Fitting a nanobody to a PemK/MazF family toxin

A surface that mixes flexible loops, exposed backbone and charged side chains is awkward to bind, because its polar groups are already well served by water. A binder must replace the hydrogen bonds it displaces while covering what nonpolar surface it can. That was the problem posed by this site on a type II toxin-antitoxin system PemK/MazF family toxin from Actinomycetota.

Target sequence: MWGCAVPGAGPHPVVILTVNRIAEPLSAVTVVLVTGSKGPAATHVRIGPEAGVTKYPESYVNCTDLHTVDKPRLRRRLGRLAPAEMRKVESNLRGVLGL

Starting nanobody: QVQLVESGGGLVQAGGSLRLSCTASGRTDIIASMAWFRQAPGKEREFLATVWFKNDRTYYMDSVKGRFTISRDKGKNTVYLQMDSLKPEDTAVYYCTAADKYREDTQYWGQGTQVTVSS

Backbone model:
């Protein structure tokens, strides 16, 4: 999980979706935004401070809010989602994208 | 805009106690929360505990709950980490962090303080 200068949306924590082996030779990656705003469980994955964002007791990975960003816009690594949280993000993305 | 200085680290025997301090300076009015992380050599940085300034609520990782206590002195812009029943596995550099109220992607970090627990 990274701090990111997201075009149009401004600074947000983000989760990188592009897998490392594909991302390594590319100049840009696909991310989803993390917000403090609640939403439906089918599209929003609740995360705690252990993931690296300590501003809020609960933050949310908004799986409807995908961006492609140039790698230099990824500022500082903030932390990592637990495997169970990442599986929920993947499941929500399949639903959002109709896969 | 915010500087953090940790202190109170050192060498202690297993079963012992230490109290870490973290003093914030600069634009301390923009701090939403302060937290403690640690990093052992060759390992990822690990979240331990946080306190939110809005309501003084706290949150702990299970691995330290019951042994570690985070507390705050509002008058000194200082948070503490009381560490009891220390184990050799607690050996790490301990870092203080502060989350920015207004910038969603900004957290400030101290330089860290070494804690070494000998058996």
């Amino acid at each position: 999980m990274w701090g990111c200068a997201v075009p149009g949306a401004g600074p947000h924590p983000v989760v990188i979706l592009t897998v490392n082996r594909i991302a390594e030779p590319l100049s840009a990656v696909t991310v989803v935004l993390v917000t403090g705003s609640k939403g439906p469980a089918a599209t929003h994955v609740r995360i705690g401070p252990e993931a690296g964002v300590t501003k809020y007791p609960e933050s949310y990975v908004n799986c409807t809010d995908l961006h492609t960003v140039d790698k230099p816009r990824l500022r500082r690594r903030l932390g990592r989602l637990a495997p169970a949280e990442m599986r929920k993000v993947e499941s929500n993305l399949r639903g959002v994208l109709g896969l | 805009q915010v500087q953090l200085v940790e202190s109170g680290g050192g060498l202690v025997q297993a079963g012992g106690s230490l109290r870490l301090s973290c003093t914030a300076s600069g634009r301390t009015d923009i701090i939403a929360s302060m937290a403690w992380f640690r990093q052992a050599p060759g390992k990822e940085r690990e979240f331990l505990a946080t306190v939110w300034f809005k309501n003084d609520r706290t949150y702990y990782m299970d691995s330290v709950k019951g042994r570690f206590t985070i507390s705050r002195d509002k008058g000194k812009n200082t948070v503490y980490l009381q560490m009891d029943s220390l184990k050799p596995e607690d050996t790490a550099v301990y870092y203080c962090t502060a989350a920015d109220k207004y910038r969603e992607d900004t957290q400030y970090w101290g330089q860290g303080t070494q804690v070494t627990v000998s058996s």

All structures and binding effects here were computed, not measured, and may be mistaken. Residues are numbered sequentially along each chain, without an antibody numbering scheme. Each variant was compared with the parent sequence, meaning the best design up to that point.

The first change, D100Y, fell in the binder's third binding loop, CDR3, where Asp100 only grazed the target's Lys55. It ranked worse. Tyrosine made no more contact than aspartate had, while the binder's Glu104 lost its salt bridge to target Lys55 and its hydrogen bond to target Tyr56. A residue with little contact of its own may still help position its neighbours.

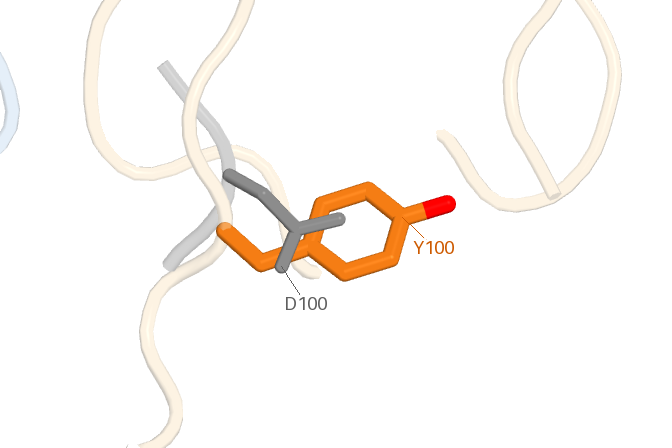
D100Y is shown with the old side chain in gray and the new one in orange; target residues, blue in close-ups, are too distant to be drawn here. Each close-up shows one of several predicted models, with close polar atoms joined by dashes; the text goes by what most predictions agree on, which may be fewer bonds.

K101P replaced a CDR3 lysine whose backbone formed a hydrogen bond with the target's Lys55. The predicted loss was large, and the variant could not be placed reliably on the toxin. Proline lacks an amide hydrogen and restricts backbone geometry, either of which could have disrupted that bond.

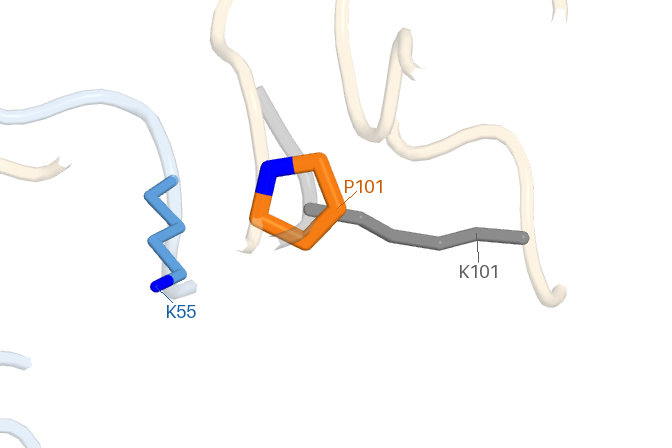
K101P is shown beside the target's Lys55.

In CDR2, K54S shortened a lysine that had no consistent contact with the toxin. The change was predicted to be neutral and was not kept. Serine found no steady partner either, suggesting that this side chain contributed little to the interface.

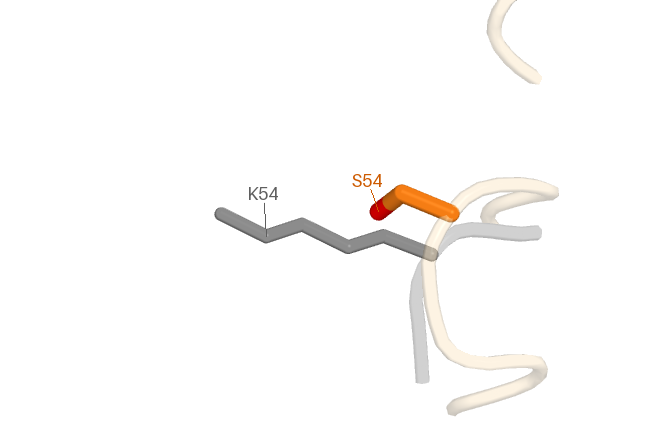
K54S is shown with no target residue near enough to draw.

A35Y put an aromatic ring in place of a CDR1 methyl group that rested against the target's Thr54. This variant ranked far worse, with no dependable bound arrangement. The binder's Phe37 and Phe47 also pressed on that threonine, so there was probably no room for tyrosine.

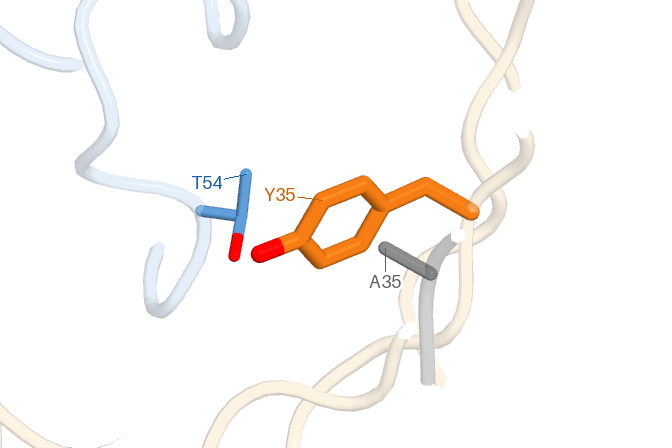
A35Y is shown with the target's Thr54.

A99S added a hydroxyl to the CDR3 alanine lying against the target's Lys55. The modelled interaction stayed about the same. Serine preserved the packing, and the backbone of binder Asp100 gained a hydrogen bond to that lysine without evident benefit. A small polar group seemed tolerable, but the parent sequence kept alanine.

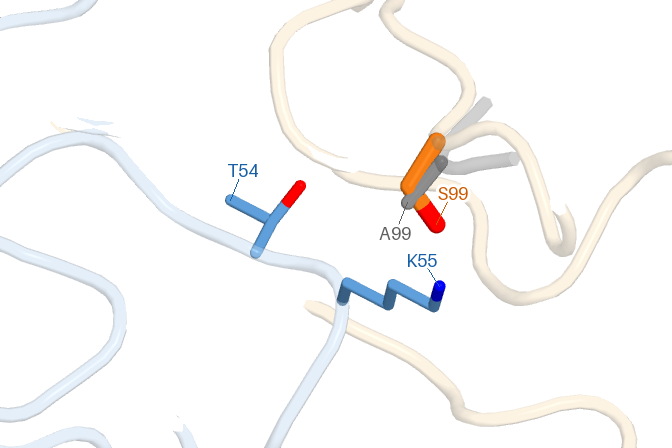
A99S is shown with the target's Thr54 and Lys55.

S33L exchanged a CDR1 serine that was hydrogen-bonded to the backbone of target Thr54. It was predicted to be strongly deleterious, and no convincing complex emerged. Leucine's side chain is larger and cannot form hydrogen bonds, so it may have crowded the target's backbone while leaving it without a partner.

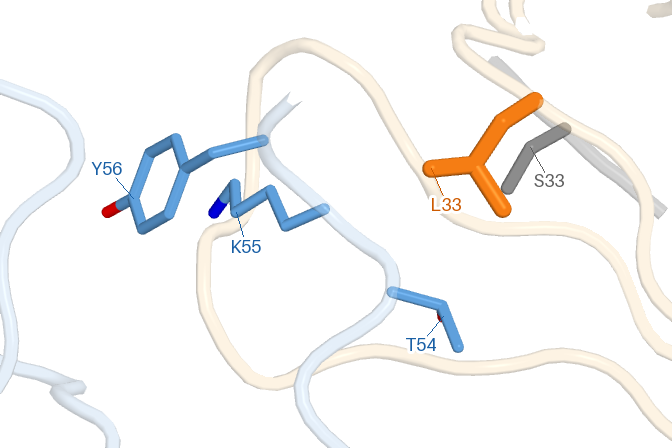
S33L is shown with the target's Thr54, Lys55 and Tyr56.

The binder's Tyr59, in CDR2, lay against target Pro49 and formed a hydrogen bond with target Glu50. Changing it through Y59P brought a large predicted loss. The binding geometry became uncertain, plausibly because proline both removed the ring and distorted the local backbone.

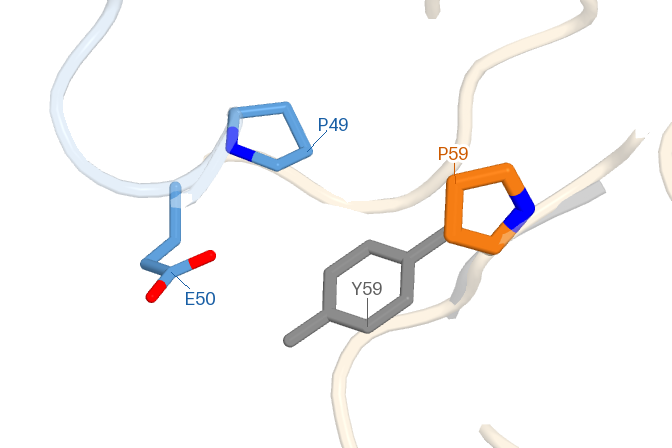
Y59P is shown with the target's Pro49 and Glu50.

A99E placed an acid where the binder's Ala99 touched the target's Lys55. The variant ranked far worse and had no reliable binding mode. Although glutamate can pair with lysine, this spot probably lacked the space or water access that a longer, charged side chain needs. That would also explain why serine was tolerated.

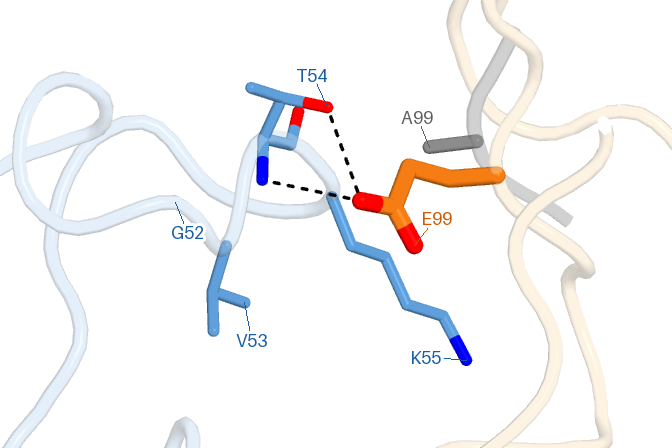
A99E is shown with the target's Gly52, Val53, Thr54 and Lys55.

Q107L altered a CDR3 glutamine that formed hydrogen bonds with the backbone of target Gly52 and Thr54, and with the threonine's side chain. The modelled interaction got weaker. Leucine only brushed those residues, and binder Ala35 lost its contact with target Thr54. A new hydrogen bond from binder Asp105 to the backbone of target Cys4 apparently could not make up for the missing amide.

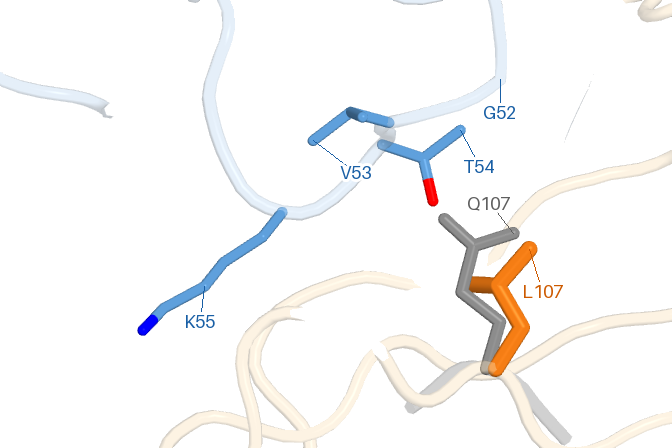
Q107L is shown with the target's Gly52, Val53, Thr54 and Lys55.

R103E reversed the charge of a CDR3 arginine that sat close to the target's Arg75. It was predicted to be beneficial and became part of the parent sequence. Glu103 formed a salt bridge with that arginine and leaned on target Pro11. Nearby, binder Asp105 gained contacts with target His12 and Pro13 and a hydrogen bond to the backbone of target Cys4, though binder Thr50 lost touch with target Pro49. Turning repulsion into attraction was the likely source of the gain.

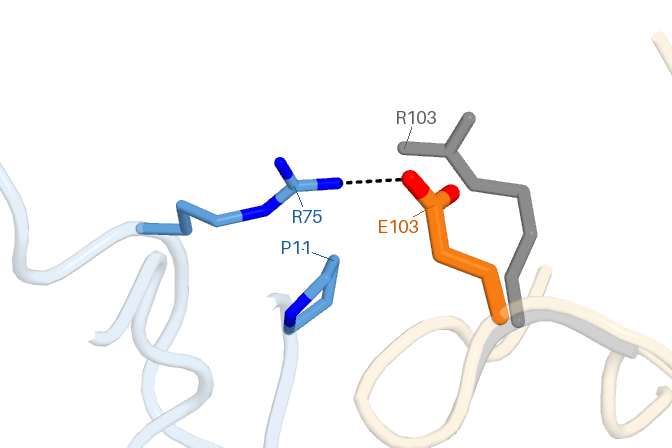
R103E is shown with the target's Pro11 and Arg75.

On this new parent sequence, S33K replaced the serine bonded to the backbone of target Thr54 with a long, basic residue. A large predicted loss followed, with no trustworthy placement on the toxin. Lysine can donate hydrogen bonds yet fared like leucine, suggesting that this position needed a short side chain.

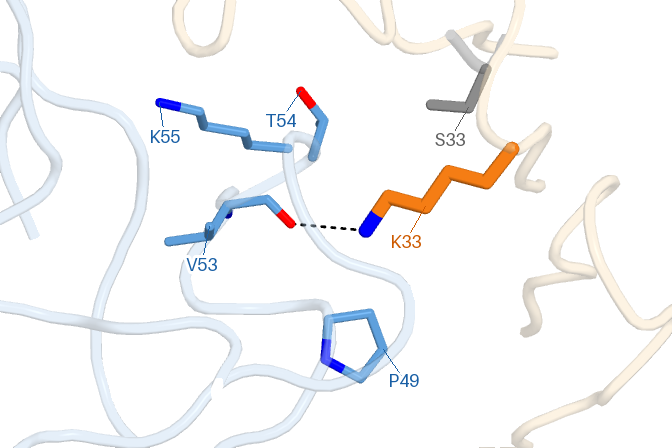
S33K is shown with the target's Pro49, Val53, Thr54 and Lys55.

A99L offered a larger hydrophobic group where the binder's alanine met target Lys55. It was predicted to be strongly deleterious, and the complex was poorly defined. With both leucine and glutamate disfavored and serine accepted, size seemed to matter more here than polarity.

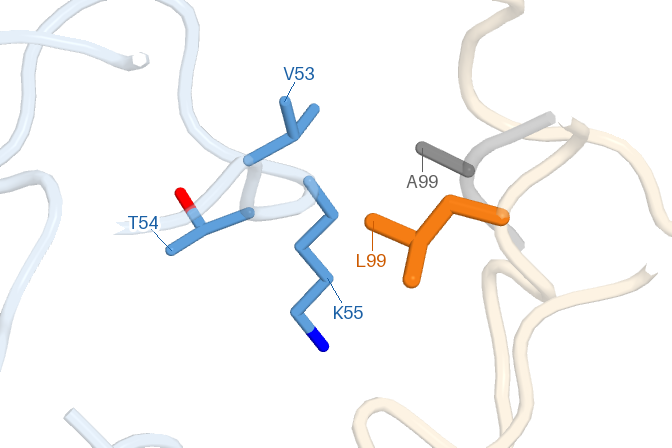
A99L is shown with the target's Val53, Thr54 and Lys55.

E104F removed a CDR3 glutamate that formed a salt bridge with target Lys55 and both touched and hydrogen-bonded to target Tyr56. The modelled interaction got stronger, and the change was carried forward alongside R103E. Phe104 nestled among the target's Pro13, Val34, Thr35, Lys55 and Tyr56. Burying their nonpolar surfaces probably outweighed losing the glutamate's polar bonds and a hydrogen bond between binder Thr106 and target Arg75. A salt bridge can be worth less than it looks, since both charges must shed water to form it.

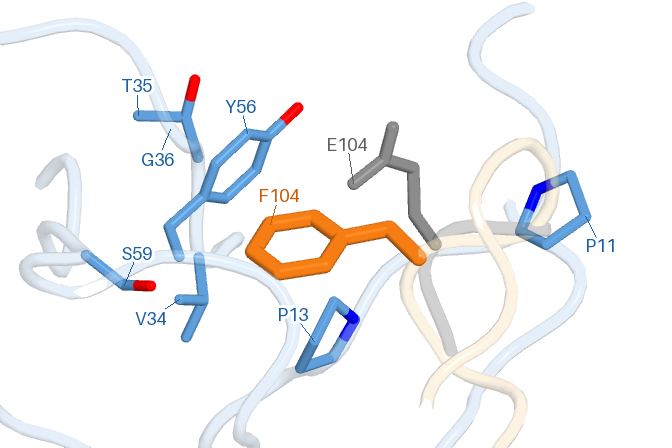
E104F is shown among target residues including Pro13, Val34, Thr35 and Tyr56.

Q107A trimmed away the binder's amide that bonded to target Gly52 and Thr54. This ranked far worse. Alanine made only glancing contact with target Arg76 and Leu78. Binder Ala35 also lost its contact with target Thr54, and binder Glu103 parted from target Pro11 and Arg75. Since neither leucine nor alanine could stand in, glutamine's hydrogen bonds were probably what counted.

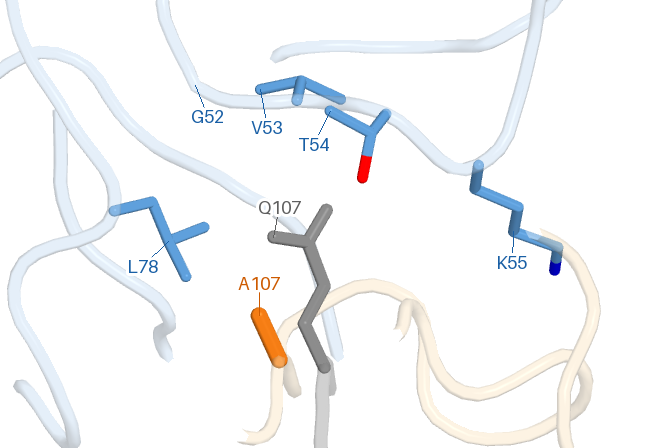
Q107A is shown with the target's Gly52 through Lys55 and Leu78.

F104W enlarged the binder's ring seated among target Pro13, Val34, Thr35, Lys55 and Tyr56. The result was a large predicted loss. Tryptophan kept those neighbours and also reached target His12, Gly36 and Val53, but the binder's Phe37, Arg57 and Glu103 lost their packing against target Gly52, Pro57 and Pro11, respectively. The bigger ring may have won its local contacts by shifting the rest of the interface.

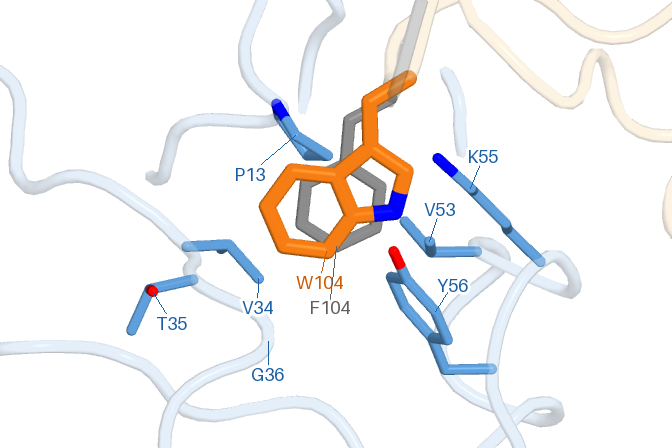
F104W is shown with the target's Pro13, Val34, Thr35, Gly36, Val53, Lys55 and Tyr56.

D105E lengthened a CDR3 aspartate that lay against the target's Gly3, Pro11, His12, Pro13 and Arg75, forming a salt bridge with that arginine and a hydrogen bond with the backbone of target Cys4. The change was predicted to be deleterious. Glutamate retained the salt bridge and most of the packing but lost the backbone bond, and binder Glu103 lost its own bridge to target Arg75. With charge unchanged, the extra reach probably put the carboxylate out of position.

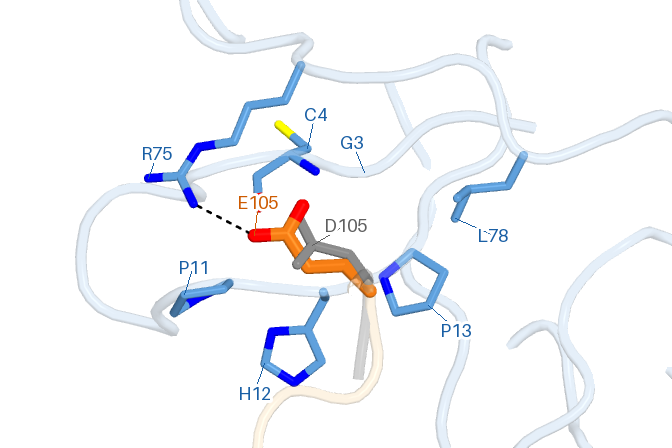
D105E is shown among target residues including Gly3, Cys4, Pro11, His12, Pro13 and Arg75.

S33L was then tried on the parent sequence carrying R103E and E104F, where the serine still bonded to the backbone of target Thr54. It again ranked far worse and gave no reliable complex. The changes in CDR3 had apparently done nothing to relax the demand for a small polar residue here.

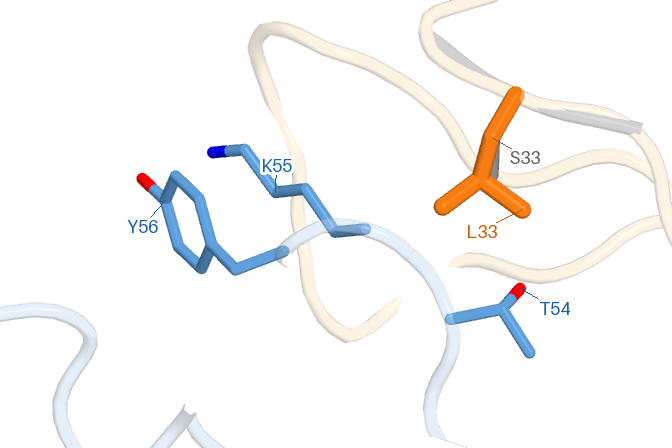
S33L is shown laid onto the earlier design's pose, with the target's Thr54, Lys55 and Tyr56.

Y59P was also revisited, at a stage when the binder's Tyr59 touched target Pro49 but no longer bonded to target Glu50. The modelled interaction became much weaker. Proline made no lasting contact with the toxin, although binder Phe104 now reached target Val53 and binder Thr106 regained its hydrogen bond to target Arg75. Lost ring packing or backbone strain would explain both Y59P results better than the tyrosine's hydrogen bond would.

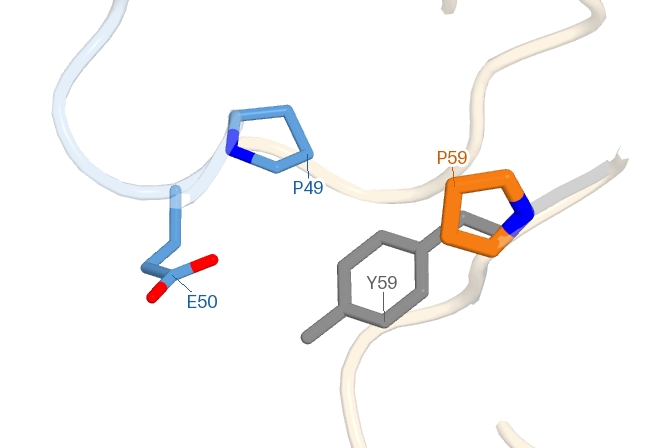
Y59P is shown beside the target's Pro49 and Glu50.

The best design overall combined R103E and E104F. It ranked far better than the starting nanobody, and its interface was predicted with confidence.

Final sequence: QVQLVESGGGLVQAGGSLRLSCTASGRTDIIASMAWFRQAPGKEREFLATVWFKNDRTYYMDSVKGRFTISRDKGKNTVYLQMDSLKPEDTAVYYCTAADKYEFDTQYWGQGTQVTVSS

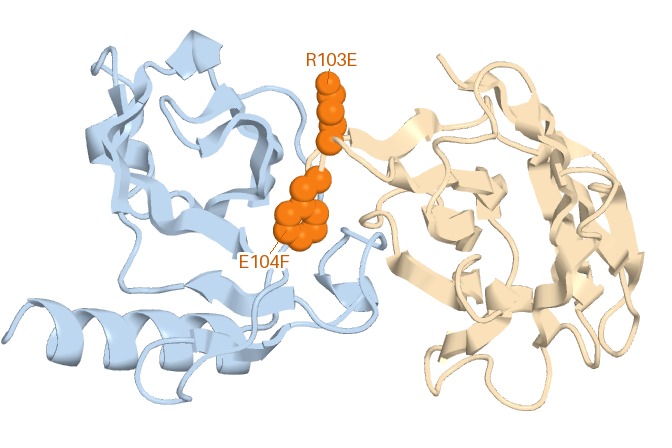
The whole final complex is shown with the target in pale blue, the binder in pale orange and the changed side chains, Glu103 and Phe104, as orange spheres.

Taken together, the predictions favored a binder that fitted closely around the target loop from Gly52 to Tyr56. On the binder, that meant hydrogen bonds from Ser33, Gln107 and the backbone of Lys101, with alanine at position 35 and alanine or serine at 99. The binder's Phe37, Phe47, Trp52 and Tyr59 supplied aromatic packing around this loop and target Pro49, while its Glu44 paired with target Arg77 and Arg80, though of these only Tyr59 was varied.

In CDR3, the predictions favored glutamate at 103 and the shorter aspartate at 105 facing target Arg75, with phenylalanine at 104 covering the patch around target Pro13, Val34 and Tyr56. They disfavored bulk at binder positions 33, 35 and 99, proline at 59 or 101, tyrosine at 100, tryptophan at 104, nonpolar replacements at 107, and a positive charge beside the target's Arg75.